Biochemist: The target is a LexA repressor DNA-binding domain-containing protein from Streptomyces.

Target sequence: MTAFMTDTQGKIAGAIRWLADDVGYPPSIREIAAAVGLSASTVAYHLKTMERRGIVTHAPHRSRSYQVLLSPDA

Starting nanobody, numbered sequentially: QVQLQESGGGLVQAGGSLRLSCAVSGSFSSIDVIGWYRQAPGKQREFVASINSSGGTIYRDSVKGRFTISRDNAKNTVYLQMNSLKPEDTAVYYCNAVRFFGGDGGDFDQYWGQGTQVTVSS

Predicted structure:
């Protein structure tokens, strides 16, 4: 459930939401990395973990497809 | 808690340059991204460029190669160098600071300056 996201993963989720909602497009891994101040490989590692847990999803053939799936309900 | 003060706007001929400044006061170390948005009359506000604390940048495609964002951590100031200006760059430019929430749920918060007018005449 949502309470088990690490601090870093929470910031990655926040960056994905910011890029999608306010910047206006689904982000690439490079853009997420530039938002949170991590390397692209570190972000990719976290995104794989987050995807396995159902926190995010993406279309594998597109560089700009990550979306946060978290529900804010408790 | 975070206050943003823009400067450097004005009137310039097409093909000219301007440099915008955003001075940040308050809790500067808590901010993940500082950047610029712009809004022309009757249009939606749009993202222009951003820079994180480590120097990583994001640019709107239409300004890549013409605009450069930079930061001076000693002065708590972010700059937008705008070159090869076009009439379609005419807008009020707003400085923006973004904080990402870690942990539970993940989200973001934003702080805005008052804006500075940039007018590019043909």
């Amino acid at each position: 459930m949502t309470a088990f996201m690490t601090d870093t993963q929470g910031k990655i989720a926040g960056a994905i939401r910011w890029l999608a909602d306010d910047v206006g497009y689904p982000p690439s891994i490079r853009e997420i990395a530039a938002a949170v101040g991590l390397s692209a490989s570190t972000v990719a590692y976290h995104l794989k973990t987050m995807e396995r847990r159902g926190i995010v999803t993406h279309a594998p053939h597109r560089s700009r497809s990550y979306q946060v799936l978290l529900s804010p309900d408790a | 808690q975070v206050q943003l003060q823009e400067s450097g706007g004005g009137l310039v001929q097409a093909g000219g340059s301007l440099r915008l400044s955003c001075a940040v006061s308050g809790s500067f170390s808590s901010i993940d991204v500082i950047g610029w948005y712009r809004q022309a009359p009757g249009k939606q506000r749009e993202f222009v460029a951003s820079i994180n604390s480590s120097g990583g940048t994001i640019y709107r495609d239409s300004v890549k190669g013409r605009f450069t964002i930079s930061r001076d951590n000693a002065k708590n100031t972010v700059y937008l160098q705008m070159n090869s200006l076009k009439p379609e760059d005419t807008a009020v430019y707003y400085c923006n600071a973004v904080r990402f929430f870690g942990g539970d749920g993940g989200d973001f918060d934003q702080y805005w300056g008052q804006g500075t007018q940039v007018t590019v005449s043909s």

Structural biologist: Every structure and binding outcome here is computed rather than measured.

Biochemist: What do the nanobody's CDR3 replacements F101L, F108Y and Q110R do?

Structural biologist: They give a predicted gain and become the working design. Y108 still lies against the target's R17 and W18, and its hydroxyl allows a hydrogen bond to D21. Positively charged R110 turns a hydrogen bond with the target's D22 into a salt bridge. Both suit this acidic patch, though neither is tested alone. Position 101 loses its backbone bond to the target's K11, and the binder's D32 its salt bridge there.

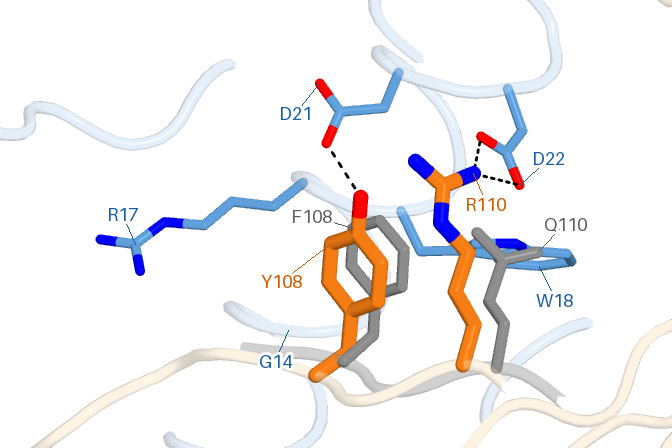
F108Y and Q110R near the target's W18, D21 and D22, with old side chains gray, new ones orange and target residues blue. Here and below, any dashes link polar atoms that lie close in one sampled model; the discussion ignores those that don't recur across predictions.

Biochemist: What about D104W, G106H and R110K in CDR3?

Structural biologist: That design is predicted to bind worse. D104 hydrogen-bonds to the target's backbone at F4 and M5, whereas tryptophan only grazes P72. H106 adds contacts with the target's A13 and V68, and K110 preserves the salt bridge, so the lost backbone bonds may be the cost.

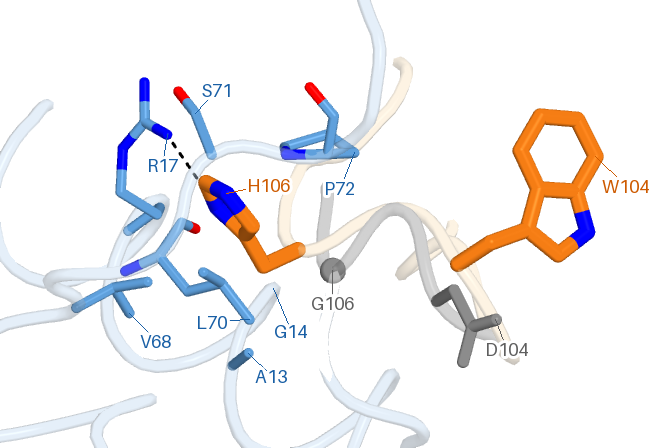
D104W and G106H with the target's A13, R17, V68 and P72.

Biochemist: And G105S, Y108F and R110Q in that loop?

Structural biologist: The predicted loss is large, with no reliable pose. Two replacements restore starting residues, removing the groups that bond to the target's D21 and make the salt bridge to D22. Serine may also constrain the loop where G105's backbone binds the target's R17.

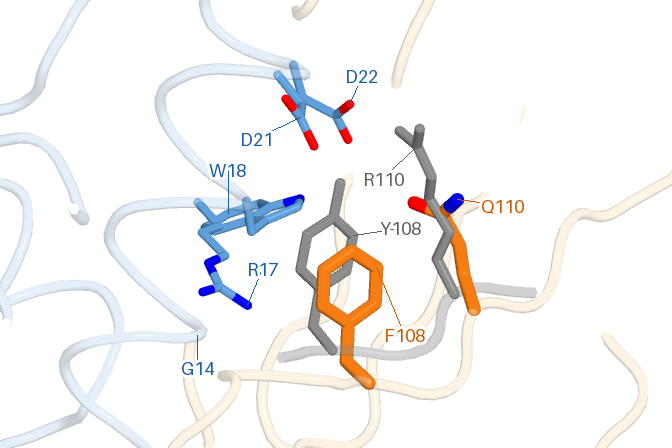
Y108F and R110Q laid onto the earlier pose, near the target's D21 and D22.

Biochemist: How do G105D, G106E and Y108L fare?

Structural biologist: They are predicted to bind far more weakly, and the placement is uncertain. Both glycines bind the target's R17 through their backbones. Acidic side chains might seem suited to arginine, but may distort that arrangement, while leucine cannot hydrogen-bond to the target's D21.

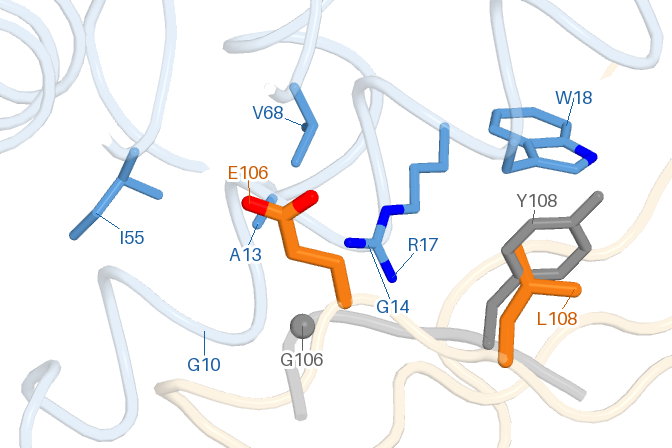
G106E and Y108L laid onto the earlier pose, near the target's R17 and W18.

Biochemist: What of V33Y in CDR1, S50T in CDR2 and F100I in CDR3?

Structural biologist: These are expected to hurt greatly, leaving no dependable pose. All three original residues touch the target's W18, and F100 also spans K11, G14, A15, A35 and V36. Reshaping them together probably spoils a close fit.

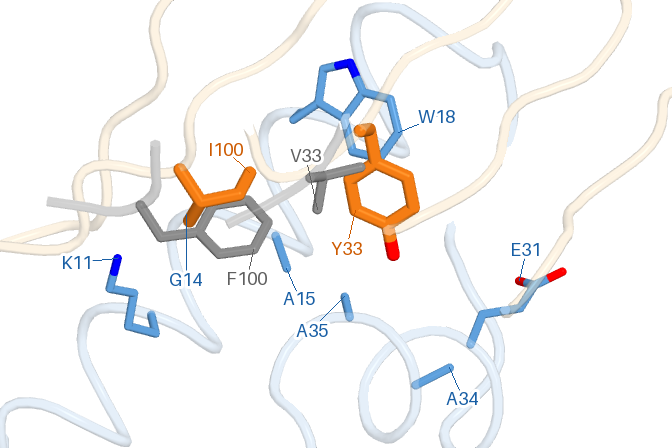
F100I and V33Y with the target's K11, W18 and A35.

Biochemist: Suppose we take S54A in CDR2, with D104M and R110Y?

Structural biologist: The combination is predicted to diminish binding. Position 54 skims the target's G37 either way. M104 trades the backbone bonds at the target's F4 and M5 for contact with I55. Y110 reaches the target's W18 and hydrogen-bonds to D22, but lacks the charge for a salt bridge.

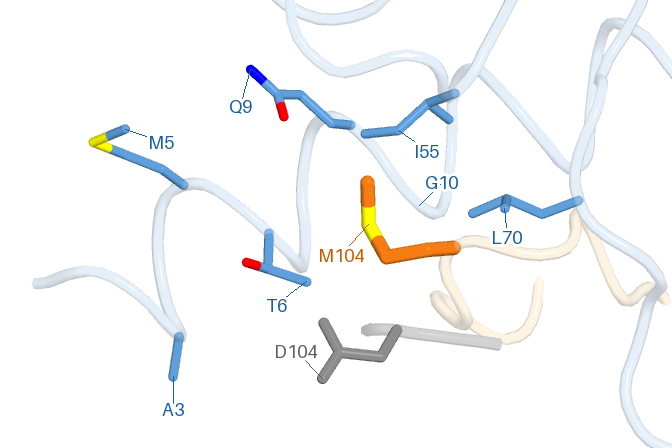
D104M near the target's M5 and I55.

Biochemist: What happens with G106A, Y108T and R110S?

Structural biologist: A large predicted loss, without a trustworthy pose. Short threonine and serine probably fall short of the target's D21 and D22, and alanine may restrict the backbone that meets R17.

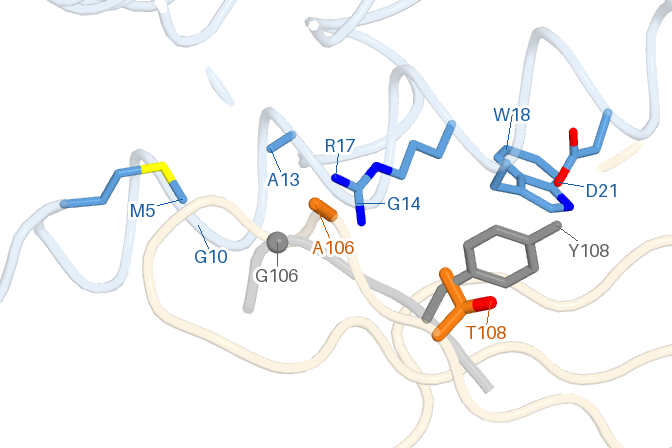
G106A and Y108T laid onto the earlier pose, near the target's R17 and D21.

Biochemist: And S54T, G105R and Y108T?

Structural biologist: Predicted binding is about unchanged, so the working design stays. T54 makes no lasting contact, and R105 keeps the backbone bond to the target's R17. T108 gives up the target's R17, W18 and D21, only brushing G14, while the binder's framework F47 gains contact with D22. Tyrosine is thus dispensable in this combination, though the contacts hardly explain why.

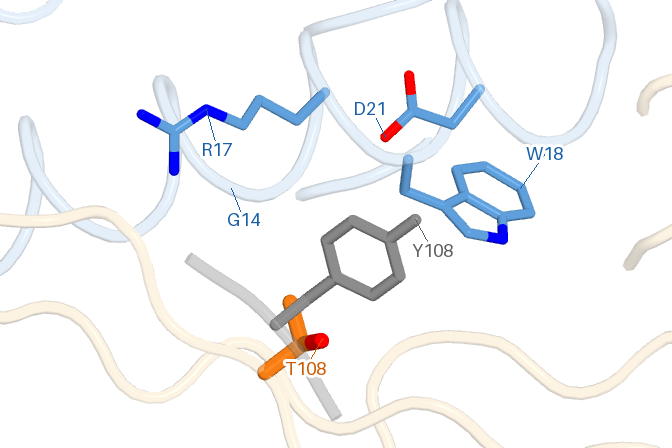
Y108T with the target's G14, R17, W18 and D21.

Biochemist: What do G102N, G103P and D104S in CDR3 do?

Structural biologist: They are predicted to bind worse. Position 102 remains peripheral, but P103 loses glycine's backbone bond to the target's D7, and S104 loses those to F4 and M5. The loop seems to release the target's N-terminal stretch.

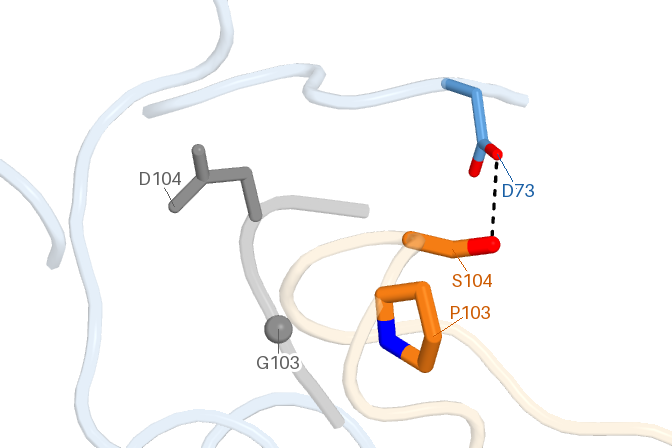
D104S and G103P near the target's D73, with the old binder laid onto the new pose.

Biochemist: How about N52Y in CDR2, with D104F and G105P?

Structural biologist: They are predicted to boost binding greatly, making this the working design. Y52 exchanges a hydrogen bond to the target's A34 backbone for packing against W18, A34 and A35, and the binder's S54 now bonds to that backbone. F104 trades polar bonds for nonpolar contacts with the target's A3, M5, L70 and A74. P105 retains the bond to the target's R17 and adds L70 and P72, while L101's backbone pairs with K11. Burying more nonpolar surface and stiffening the loop plausibly help, though the credit cannot be divided.

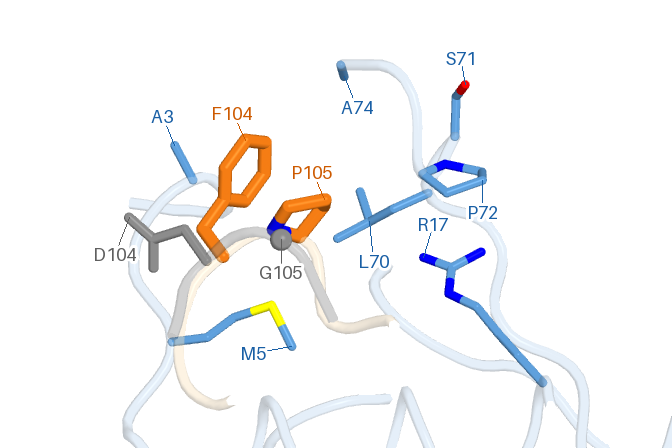
D104F and G105P with the target's M5, R17, L70 and P72.

Biochemist: What follows from S50G, F100T and Y108Q?

Structural biologist: The design is predicted to bind far worse, and the pose shifts. G50 loses the target's W18, T100 holds none of phenylalanine's contacts, and Q108 loses the bond to D21. Smaller side chains probably leave the target's helical face poorly covered.

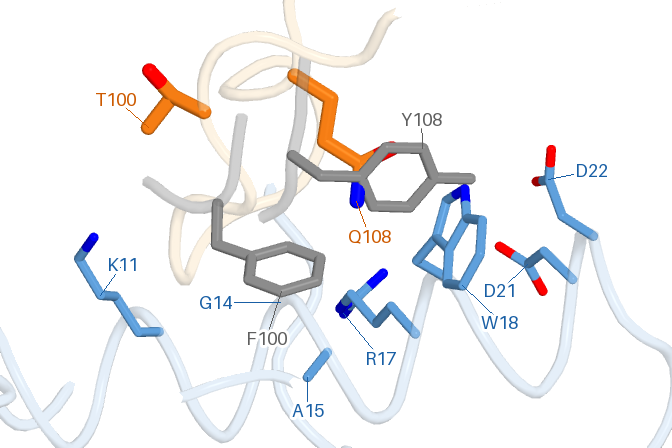
F100T and Y108Q with the target's K11, W18 and D21.

Biochemist: And G102Y, P105S and Y108Q?

Structural biologist: Here a large predicted loss accompanies a shifted pose. Where glycine makes only light contact, Y102 presses against the target's M5, A13, R17 and V68, but S105 and Q108 both disengage. The new ring may displace the loop it belongs to.

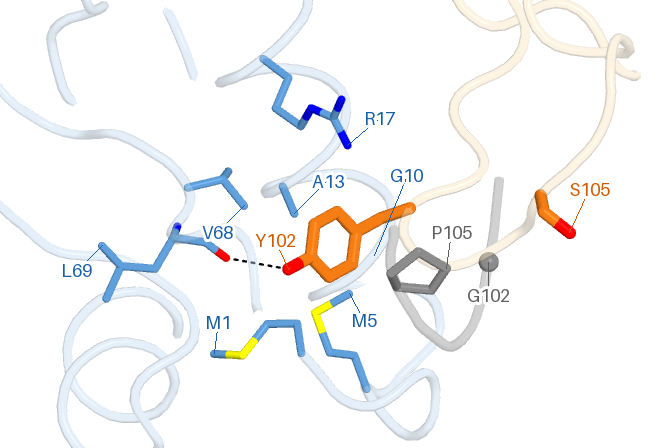
G102Y and P105S near the target's M5 and R17, with the old binder laid onto the new pose.

Biochemist: What about V33L, L101T and G102K?

Structural biologist: They are expected to hurt substantially. L33 still touches the target's W18, and K102 gains a salt bridge to D7. However, T101 loses the backbone bond to the target's K11, F100 loses A35 and V36, and F104 loses M5. The new charge pair apparently cannot offset a loosened loop.

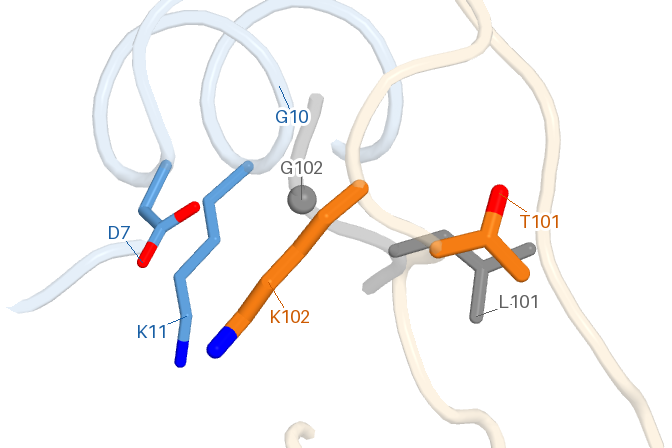
G102K and L101T with the target's D7, G10 and K11.

Biochemist: How do Y52F, G103L and G106A compare?

Structural biologist: They are predicted to bind much more weakly. F52 keeps the target's W18 and A35 but loses A34. L103 touches little, and A106 retains its bond to the target's R17, yet the binder's L101 and P105 lose their backbone bonds. Replacing the glycines may disturb their neighbors.

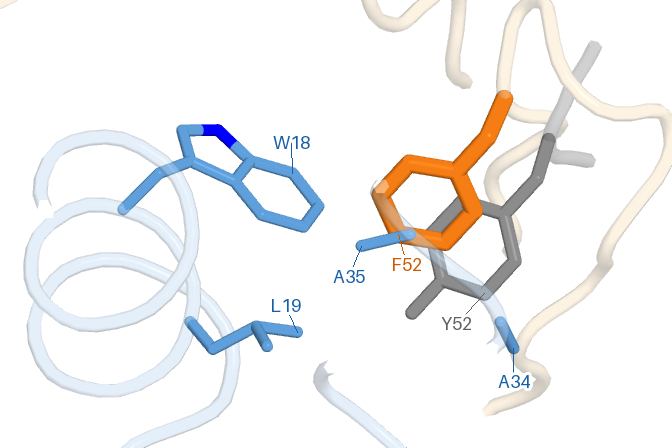
Y52F with the target's W18, A34 and A35.

Biochemist: And F100I, L101I and P105A?

Structural biologist: The predicted loss is large. I100 contacts the target's K11, G14 and A15 but misses W18, A35 and V36, suggesting that the ring's reach matters. I101 loses its backbone bond to the target's K11. A105 keeps the bond to R17 but lacks proline's packing against L70 and P72.

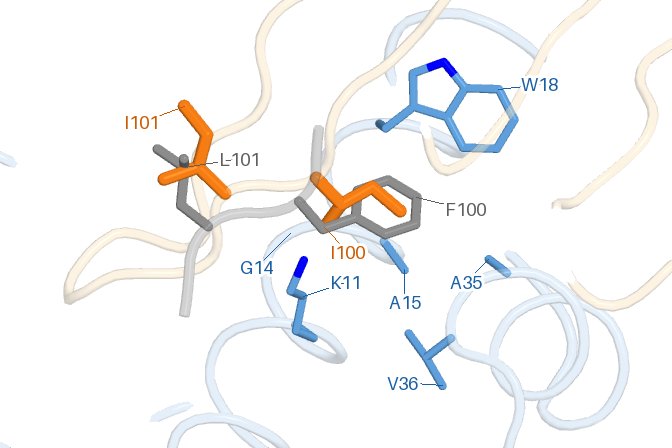
F100I and L101I with the target's K11, W18 and V36.

Biochemist: What do S53R in CDR2, P105S and R110Q give?

Structural biologist: They are predicted to diminish binding sharply. Position 53, previously without steady contact, now meets the target's D22, while Q110 loses its salt bridge there. S105 bonds to the target's S28 instead of R17. Such different partners suggest a rearranged interface.

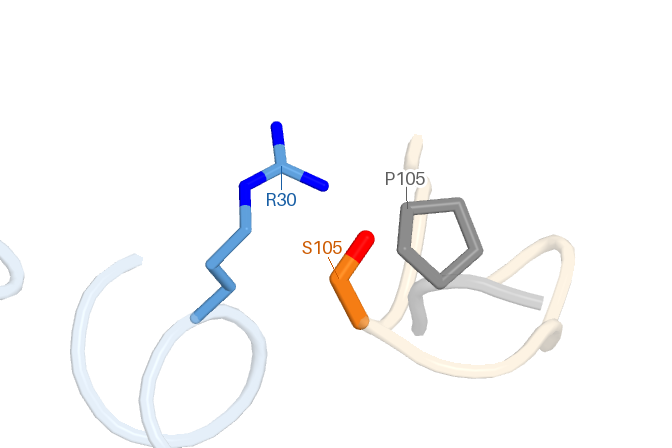
P105S near the target's R30, with the old binder laid onto the new pose.

Biochemist: And Y52G, S54D and L101P?

Structural biologist: That design is predicted to bind worse. G52 merely grazes the target's A34, losing tyrosine's packing, and D54 swaps the bond to A34 for contact with G37. P101, which has no backbone amide hydrogen, loses the bond to the target's K11.

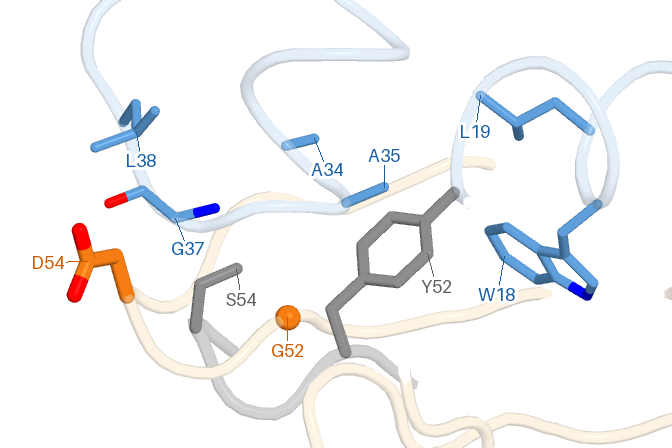
Y52G and S54D with the target's W18, A34 and G37.

Biochemist: Which design comes out best overall?

Structural biologist: The one carrying N52Y, F101L, D104F, G105P, F108Y and Q110R. It has a confident modelled interface and is predicted to bind far more tightly than the starting nanobody.

Final sequence: QVQLQESGGGLVQAGGSLRLSCAVSGSFSSIDVIGWYRQAPGKQREFVASIYSSGGTIYRDSVKGRFTISRDNAKNTVYLQMNSLKPEDTAVYYCNAVRFLGGFPGDYDRYWGQGTQVTVSS

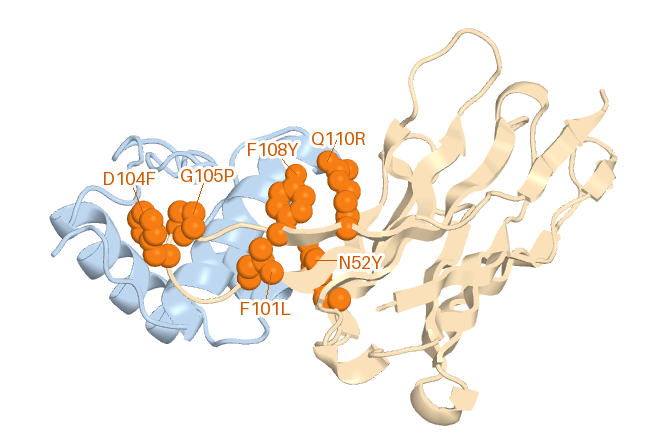
The final complex, with the target pale blue, the binder pale orange and side chains that differ from the start as orange spheres.

Biochemist: So what does this target want from a binder?

Structural biologist: The predictions favor enclosing the target's W18 and nearby small residues, with aromatic F100 and Y52 supported by the binder's V33, S50 and V98. They favor nonpolar F104 and P105 against the target's M5, L70 and P72, although size alone is not enough, since tryptophan at 104 makes little contact.

At the target's acidic patch, they favor the binder's positively charged R110 and framework Y37 facing D22, with Y108 bonding to D21, although one combination tolerates threonine at 108. They also favor backbone bonds from binder position 101 to the target's K11, and from 105 and 106 to R17.

Avoid shrinking F100, removing the charge at 110, or replacing the glycines at 102, 103 and 106, since every design that does so has a predicted loss. Extra salt bridges do not ensure a gain, as the one from the binder's D32 to the target's K11 recurs in designs predicted to bind worse. Because the replacements come in groups, these preferences are inferences about individual positions.